# Designing a minibinder against a WxL domain-containing protein

The target is a WxL domain-containing protein from a Bacillota bacterium.

Target sequence, possibly a single domain: MSFTITSLNQNNALGTANVAITVPAAPIFSETNLVPGESAGPEDLVITNEGSTDARYFIFADWQPGPNTSPAGAQILADKLNIHIQDDDPDNPEVIYSGPISGLIEQPAAGRELAFESSETLKISVNLPSDTGNVAQDQAIEVDLVFVGMIDEPQP

Starting 66-residue minibinder: SDEAREKLRRILIRYAEELEASDASEEAREAAAEMRRELERDPDFDVNEIMAIYMAYAEEMQRGLR

Here is the predicted structure of the unmutated complex.
């Protein structure tokens, strides 16, 4: 199978306060081929808050069929291709998500905090499980990681 | 951007549909149905309102409610 993973951002539009979570335009992975049991990465993704206020952000995955792939085929690939997202702490990295592309919706309700004018680097790797069937052969998926930025409001 | 907003809408509709079809609690399935109806009704949905619903559901899942 082959895949491309790109990041996009959706910031919260609240009055005059702004959250500007930015992500690189370049693909994290571009036209990468895996057979069952293979992995790719880690690749670095630098997330920056260029806004005027502290933010929190959430990561979601959208996908669509690549070449020669039906919508049903893309769903199967999204269910099989594992993604692993962690911070870059060399001693005690925190795993943000590890599981199939299709499951990148279940995450901490508070999201991840990122102060204004600050950056963090995420390490992103993927794996195609060794038990992936022949349905993945010659199929392709195009994945977008959608970063949703929200104002980091004080919590009780 | 409009592209990222539309992708978020699609993601959350899919998630809500999966939850509605699951063995989650009636409260969780009803919250998912509310989120889905808002997203389907309004192509210019309010990100703040939708994310508030999503975050409330995510908190319920973390507490083990299903």
């Amino acid at each position: 199978m082959s895949f491309t993973i790109t990041s996009l951002n959706q910031n919260n539009a609240l009055g005059t306060a702004n959250v500007a979570i930015t992500v690189p335009a370049a693909p994290i992975f571009s036209e990468t081929n895996l057979v069952p049991g293979e992995s790719a990465g880690p690749e670095d993704l630098v997330i920056t808050n260029e806004g005027s206020t502290d933010a929190r952000y959430f990561i979601f995955a959208d996908w669509q069929p690549g070449p020669n792939t039906s919508p049903a085929g893309a769903q199967i690939l999204a269910d099989k291709l594992n993604i692993h997202i962690q911070d870059d702490d060399p001693d005690n990295p925190e795993v943000i998500y590890s599981g199939p592309i299709s499951g990148l919706i279940e995450q901490p309700a508070a999201g991840r905090e990122l102060a204004f004018e600050s950056s963090e680097t995420l390490k992103i790797s993927v794996n195609l499980p060794s038990d992936t069937g022949n349905v993945a052969q010659d199929q392709a998926i195009e994945v977008d990681l959608v970063f949703v930025g929200m104002i980091d409001e004080p919590q009780p | 951007s409009d592209e990222a907003r539309e992708k978020l809408r699609r993601i959350l509709i899919r998630y809500a549909e999966e939850l509605e079809a699951s063995d989650a609690s009636e409260e969780a399935r009803e919250a998912a149905a509310e989120m889905r109806r808002e997203l389907e009704r309004d192509p210019d949905f309010d990100v703040n309102e939708i994310m508030a619903i999503y975050m409330a559901y995510a908190e319920e899942m973390q507490r083990g409610l299903r």

Nothing here rests on binding measurements; all structures and effects are predictions.

1. What does R10→E/R14→Y do in the binder's first helix? The mutant is expected to be a far weaker binder and is dropped. In the parent sequence, R10 forms a salt bridge with target D62 and a hydrogen bond to the backbone of target W63, while R14 rests against that tryptophan. The mutant cannot be placed reliably on the target. Glutamate may repel D62, but the substitutions' effects cannot be separated.

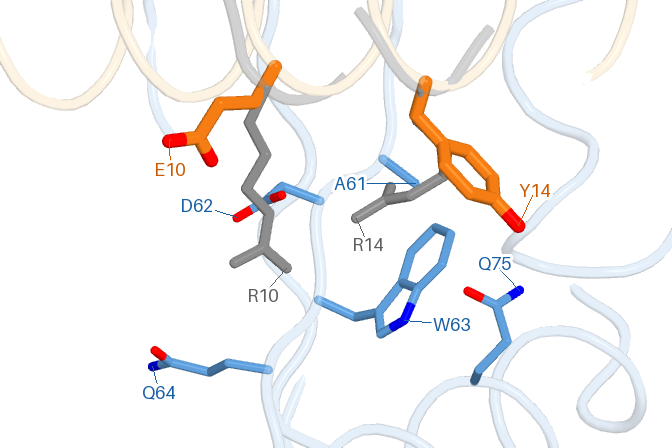
R10→E/R14→Y overlaid on the parent pose near target D62 and W63, with old side chains gray, new ones orange and target residues blue. Each close-up shows one of several predicted models, with close polar atoms joined by dashes; the discussion ignores those that don't recur across predictions.

2. Does removing hydroxyl groups with Y15→F/Y54→F matter? The pair is predicted to be tolerated, with no gain, so the parent sequence stays. Binder position 15 still touches target I105. In helix 3, position 54 gives up hydrogen bonds to target Q107 and the I105 backbone, yet its ring contacts those residues and stays against target F58 and F60. The rings seem to matter more than the hydroxyls.

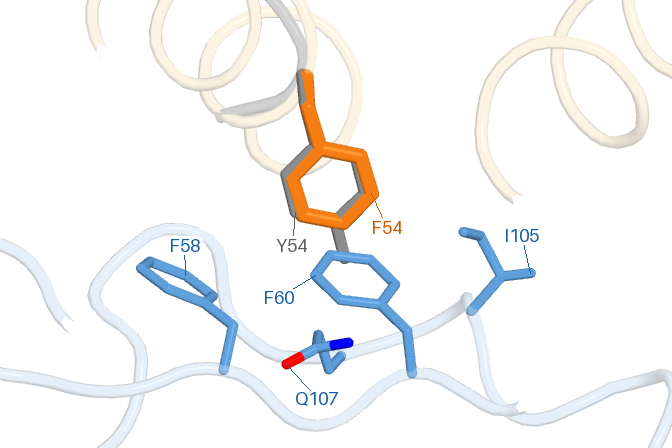
Y54→F among target F58, F60, I105 and Q107.

3. How does V47→I/Y54→E fare in helix 3? It comes out far behind in the prediction. In the parent sequence, V47 touches target Q10, and Y54 lies against target F58 and F60. No trustworthy pose emerges for the mutant. A charge on that aromatic patch is a plausible cause, though the isoleucine could contribute.

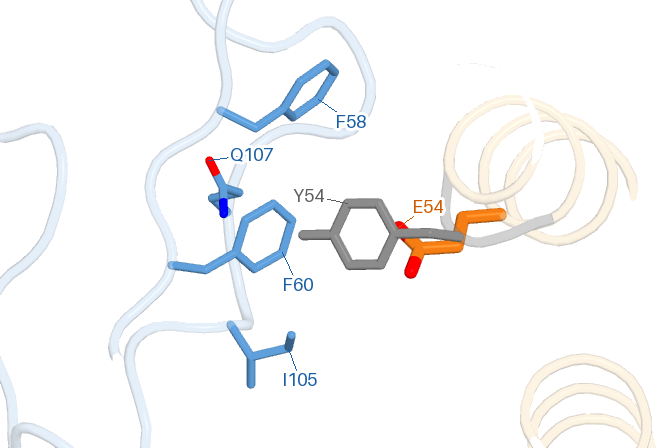
Y54→E overlaid on the parent pose beside target F58, F60, I105 and Q107.

4. What about Y54→F/E59→D? Predicted binding is about the same, and the parent sequence is retained. Binder F54 again lacks the tyrosine's hydrogen bonds but packs against target F58, F60 and I105. Either acid at position 59 only grazes target A109, and binder Q62 loses contact with target P108 at no apparent net cost.

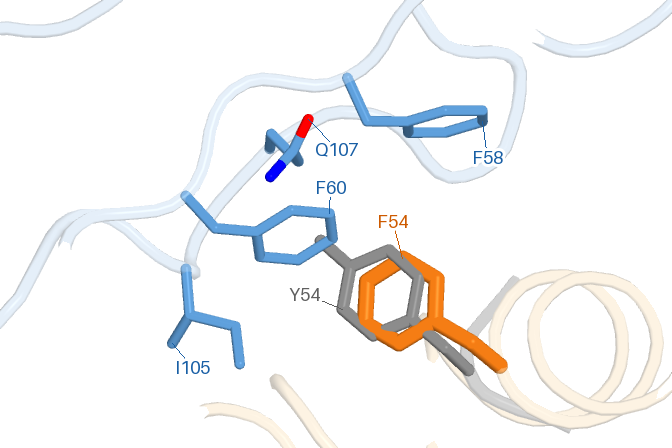
Y54→F with target F58, F60, I105 and Q107.

5. What happens with L12→K in helix 1? This substitution is predicted to be severely damaging. Binder L12 only brushes target F60 and I105, yet the mutant has no reliable pose. Such light contacts hardly explain the loss. Perhaps lysine brings a charge too close to a nonpolar surface, or disturbs the binder's own packing.

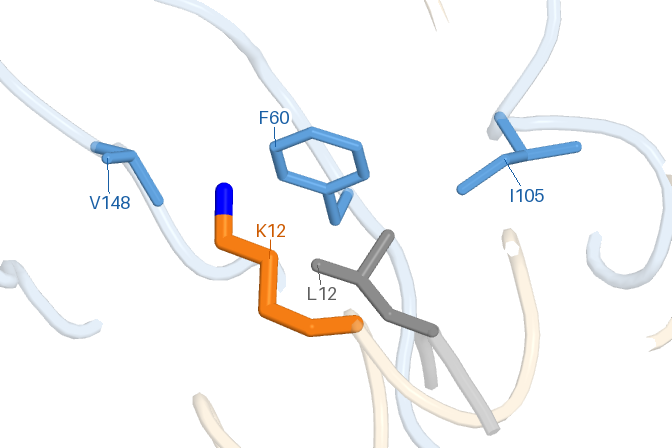
L12→K overlaid on the parent pose near target F60, I105 and V148.

6. How does R14→W/N48→P compare? Predicted binding is much weaker. The parent sequence sets R14 against target W63 and N48 against target N12, while the mutant's placement is uncertain. Tryptophan replaces a flexible, charged side chain with rigid bulk, and proline constrains the backbone of helix 3. Either could be responsible.

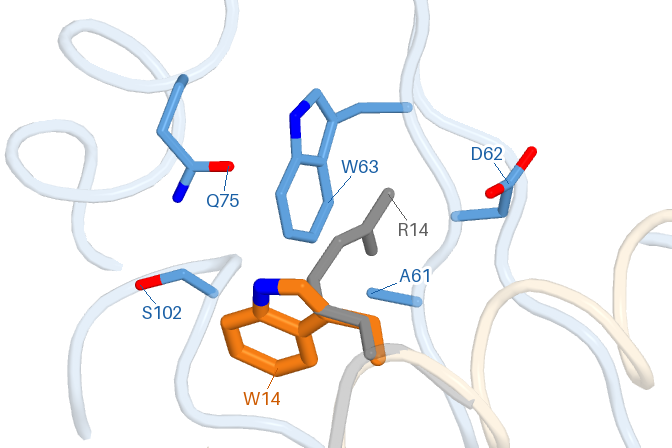
R14→W overlaid on the parent pose near target D62 and W63.

7. What does A58→Q do in helix 3? It is expected to help, and this mutant becomes the parent sequence. Alanine simply touches target A109. Glutamine keeps that contact and hydrogen-bonds to the backbone of target Q107, while binder Y15 gains packing and a hydrogen bond with target E106. The longer polar side chain probably helps secure this target loop.

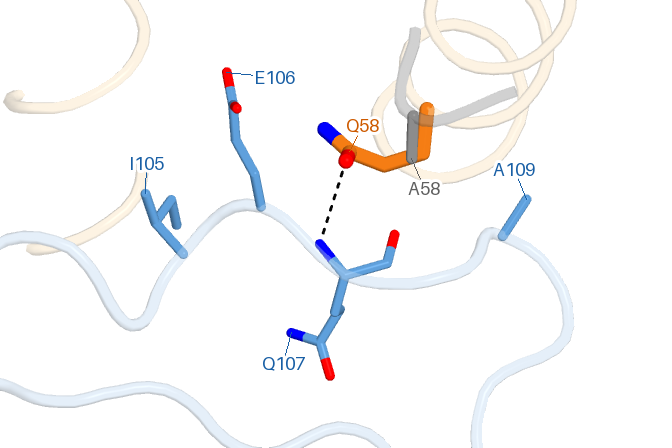
A58→Q beside target I105, E106, Q107 and A109.

8. What is the effect of R14→Y alone? The mutant is expected to be a far weaker binder. In the current parent sequence, R14 lies against target W63 and forms a salt bridge with target D62. Tyrosine cannot supply that charge, which may be why no dependable pose is found. This substitution could also account for the first mutant's result.

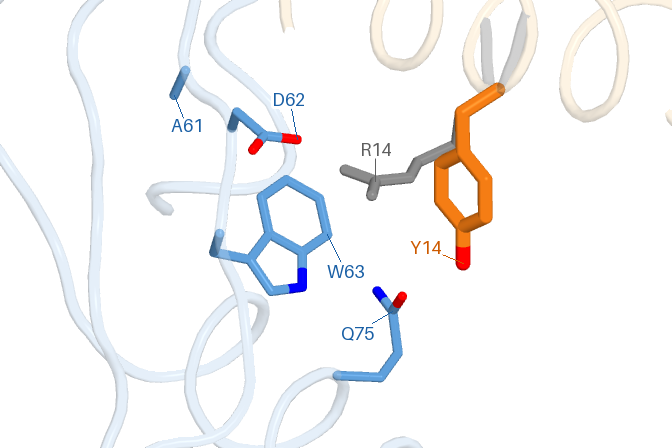
R14→Y overlaid on the parent pose near target A61, D62, W63 and Q75.

9. Does M61→K in helix 3 make a difference? It comes out level in the prediction and is not kept. Lysine preserves methionine's contact with target E106 and adds a salt bridge. The attraction may be offset by the cost of stripping water from the charges.

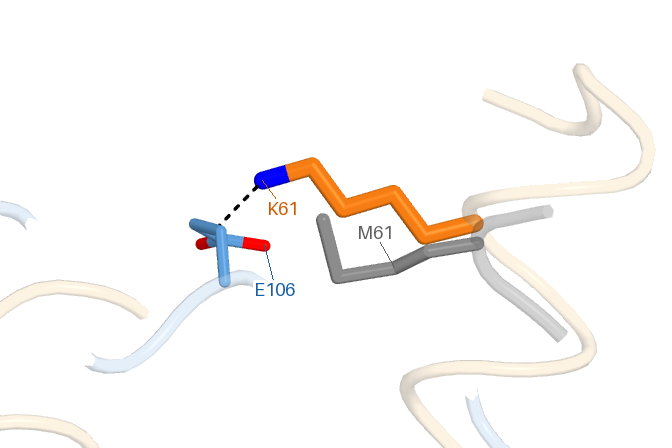
M61→K next to target E106.

10. Where does K7→R/Q58→Y land? It falls far behind in the prediction. In helix 1, K7 bridges target D62 and D144 and touches target L8 and V146; arginine retains only D144 and L8. Tyrosine at 58 contacts target E106 and A109 but loses the hydrogen bond to the Q107 backbone, and E106 switches from binder Y15 to Y54. Both sites lose polar contacts, so neither can take sole blame.

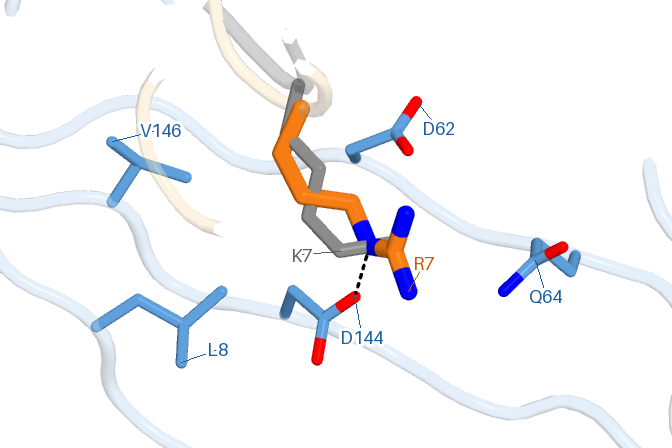
K7→R among target L8, D62, D144 and V146.

11. And M61→Q? It is predicted to be tolerated without benefit, leaving the parent sequence in place. Glutamine loses the contact with target E106 and finds no steady replacement, and binder R5 stops packing against target Q10. Together with the lysine mutant, this suggests that position 61 contributes little.

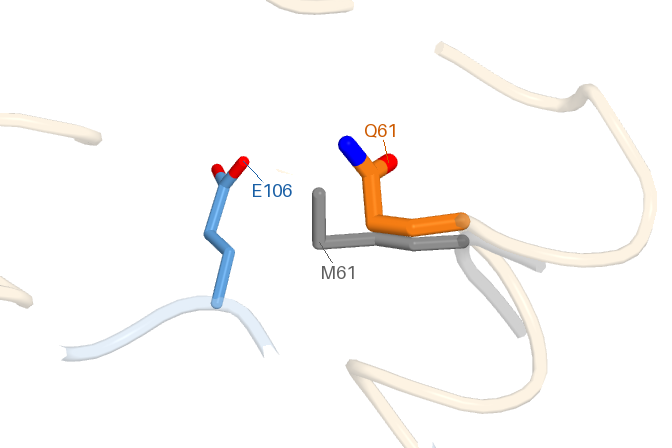
M61→Q next to target E106.

12. What follows from I11→L/R14→Y in helix 1? The pair is expected to hurt badly. Binder I11 normally sits against target F60, A61, D62 and V146, with R14 engaging D62 and W63, but the mutant cannot be positioned with confidence. Since R14→Y alone does similar harm, this says little about leucine at 11.

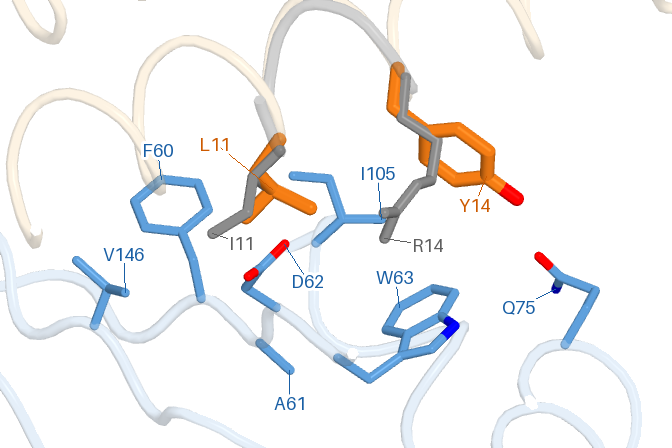
I11→L/R14→Y overlaid on the parent pose near target F60, D62, W63 and V146.

13. How does helix 3 respond to Y54→M/E59→Y? Predicted binding is far weaker. Methionine touches only target F60, giving up target F58 and the hydrogen bonds to I105 and Q107. Position 59 goes from marginal contact to nothing steady. Binder R14 also loses its salt bridge, and Y15 and Q58 their hydrogen bonds. The ring at 54 may brace the wider interface, although this pair does not isolate it.

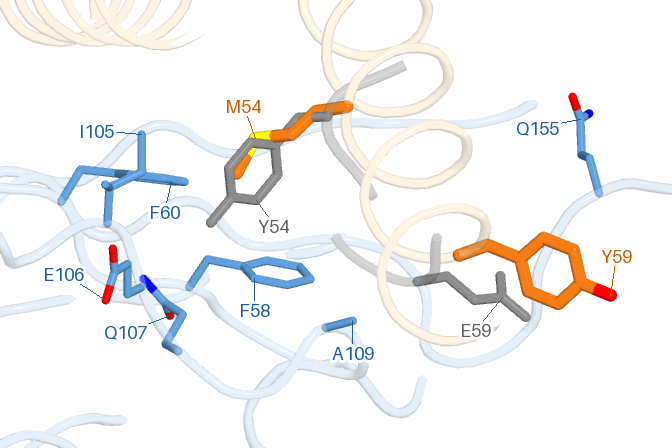
Y54→M/E59→Y with target F58, F60, I105, Q107 and A109.

14. What comes of E17→R/Q62→E? This mutant is expected to be a stronger binder, and both substitutions are carried forward. Position 17, in helix 1, has no lasting target contact before or after. Position 62, in helix 3, trades contact with target P108 and a hydrogen bond to the Q107 backbone for a hydrogen bond to the A109 backbone. That shift or the altered charge distribution might explain the gain.

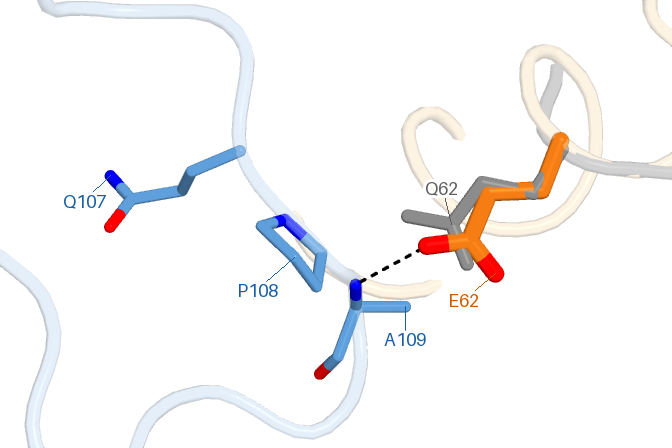
Q62→E beside target Q107, P108 and A109.

15. What does R5→F bring to helix 1? It is predicted to be damaging. Phenylalanine lies against target Q10 and A13, but the backbone hydrogen bond from position 5 to Q10 disappears. Although binder L12 gains nonpolar contacts, binder E3 leaves target L8, and R10 and N48 lose hydrogen bonds to the target backbone. The extra packing apparently fails to compensate.

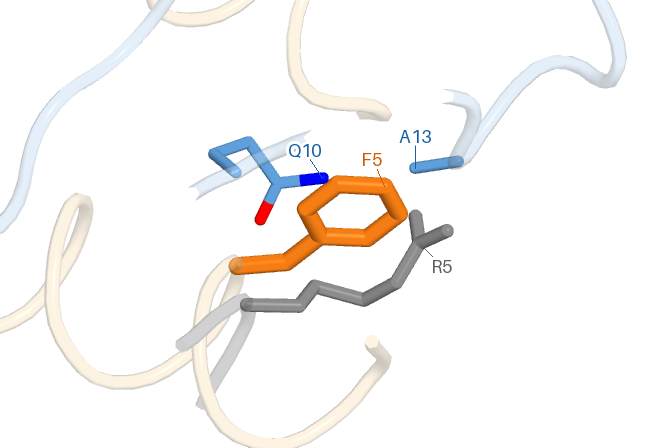
R5→F beside target Q10 and A13.

16. How does the nonpolar pair Q58→F/E62→I do? It comes out far behind in the prediction. Phenylalanine contacts target Q107, P108 and A109, and isoleucine contacts target I105 and E106, but the old side chains' hydrogen bonds to the loop backbone vanish. Binder Y15 and Y54 also lose their bonds to target E106 and Q107, respectively. This stretch of loop seems to prefer polar partners.

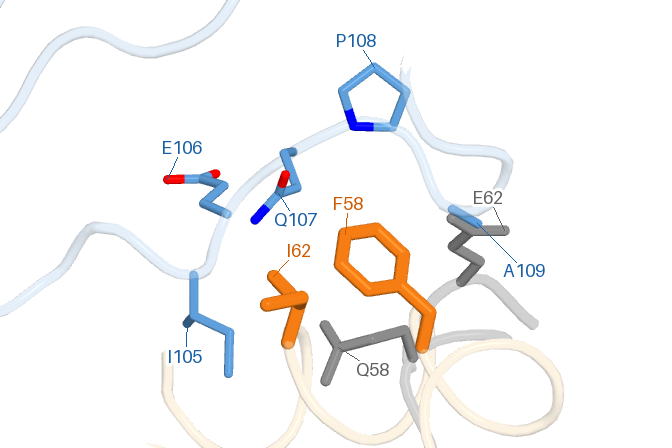
Q58→F/E62→I along target I105 through A109.

17. What if Q58→S shortens the side chain? Predicted binding is weaker. Serine makes no steady target contact, giving up target A109 and the Q107 backbone, and binder Y15 lets go of target E106, which bonds to Y54 instead. Polarity alone appears insufficient without glutamine's reach.

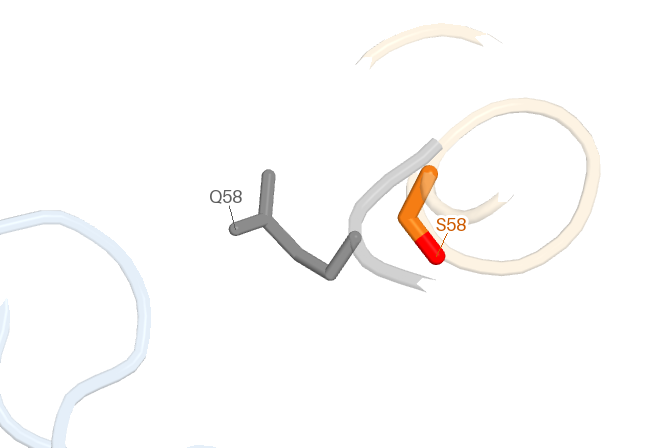
Q58→S with the parent binder overlaid on the new pose and no target residue close enough to draw.

18. What is the result of I11→V/Y57→L? The pair is predicted to be advantageous and enters the parent sequence. The smaller valine keeps target F60 and D62 and exchanges A61 for I105, while binder L12 settles against F60 and E59 against target A109. Position 57, in helix 3, has no steady target contact either way. The helices may seat better, but the credit cannot be assigned to either substitution.

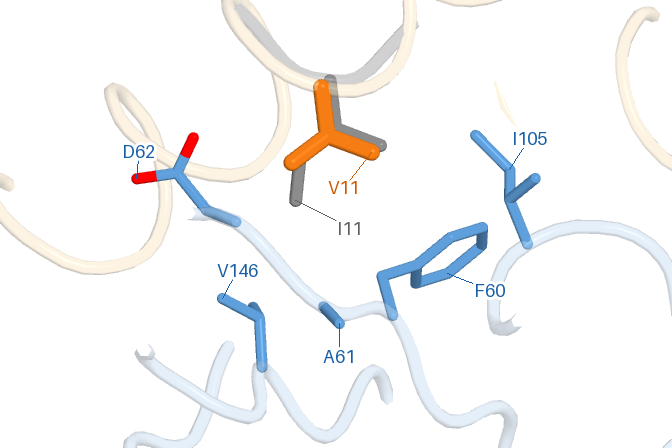
I11→V among target F60, A61, D62, I105 and V146.

19. Does F45→Y, in a binder loop, have any effect? It is expected to hurt and is not adopted. Neither ring makes steady contact with the target. Binder V11, Y15 and Y54 lose packing against target I105, E106 and F58, respectively, while the binder's N-terminal end gains contacts. The effect seems indirect, and the contacts do not reveal its cause.

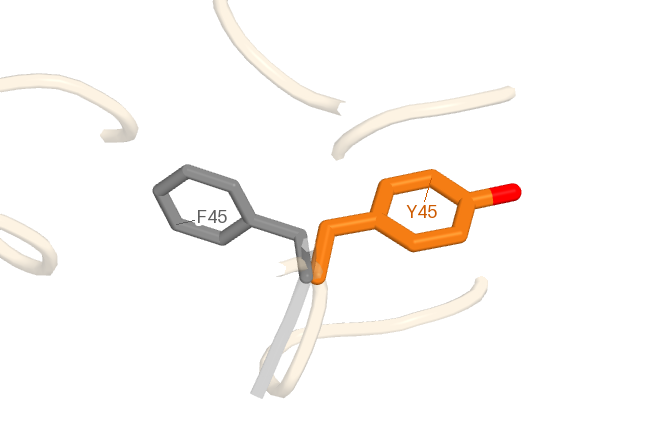
F45→Y, with no target residue close enough to draw.

The best design is mutant 18, which carries I11→V/E17→R/Y57→L/A58→Q/Q62→E. Its interface is confidently modelled, and it is expected to be a far stronger binder than the starting design.

Final sequence: SDEAREKLRRVLIRYARELEASDASEEAREAAAEMRRELERDPDFDVNEIMAIYMALQEEMERGLR

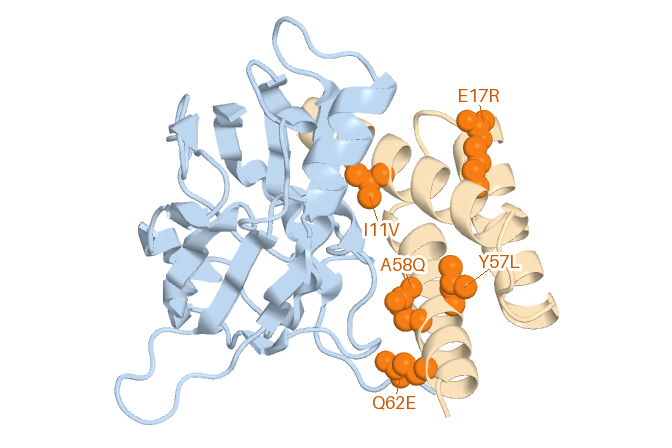
The final complex, with the target pale blue, the binder pale orange and side chains that differ from the start as orange spheres.

The predictions favor a binder that covers the target's nonpolar strand surface around F58, F60, V148 and M150. Binder L8, V11, L12, M51, Y54 and M55 do this job, although L8, M51 and M55 are never varied. Position 54 appears to need an aromatic ring, with tyrosine or phenylalanine serving, and valine is favored at 11 when paired with leucine at 57.

Around that patch, the predictions favor positive side chains at binder positions 7, 10 and 14, near target D62 and, for K7, D144. The target loop from I105 to A109 is best met by an aromatic residue at 15 and a glutamine at 58 that reaches its backbone, the only gain traced to a single substitution. Glutamate at binder 62 is favored together with arginine at 17, though its hydrogen bond does not persist in the final model. Position 61 is permissive.

The substitutions to avoid on their own are R5→F, L12→K, R14→Y, F45→Y and Q58→S. Paired substitutions also argue, less directly, against aromatic residues at binder 58, arginine at 7 and removing the ring at 54.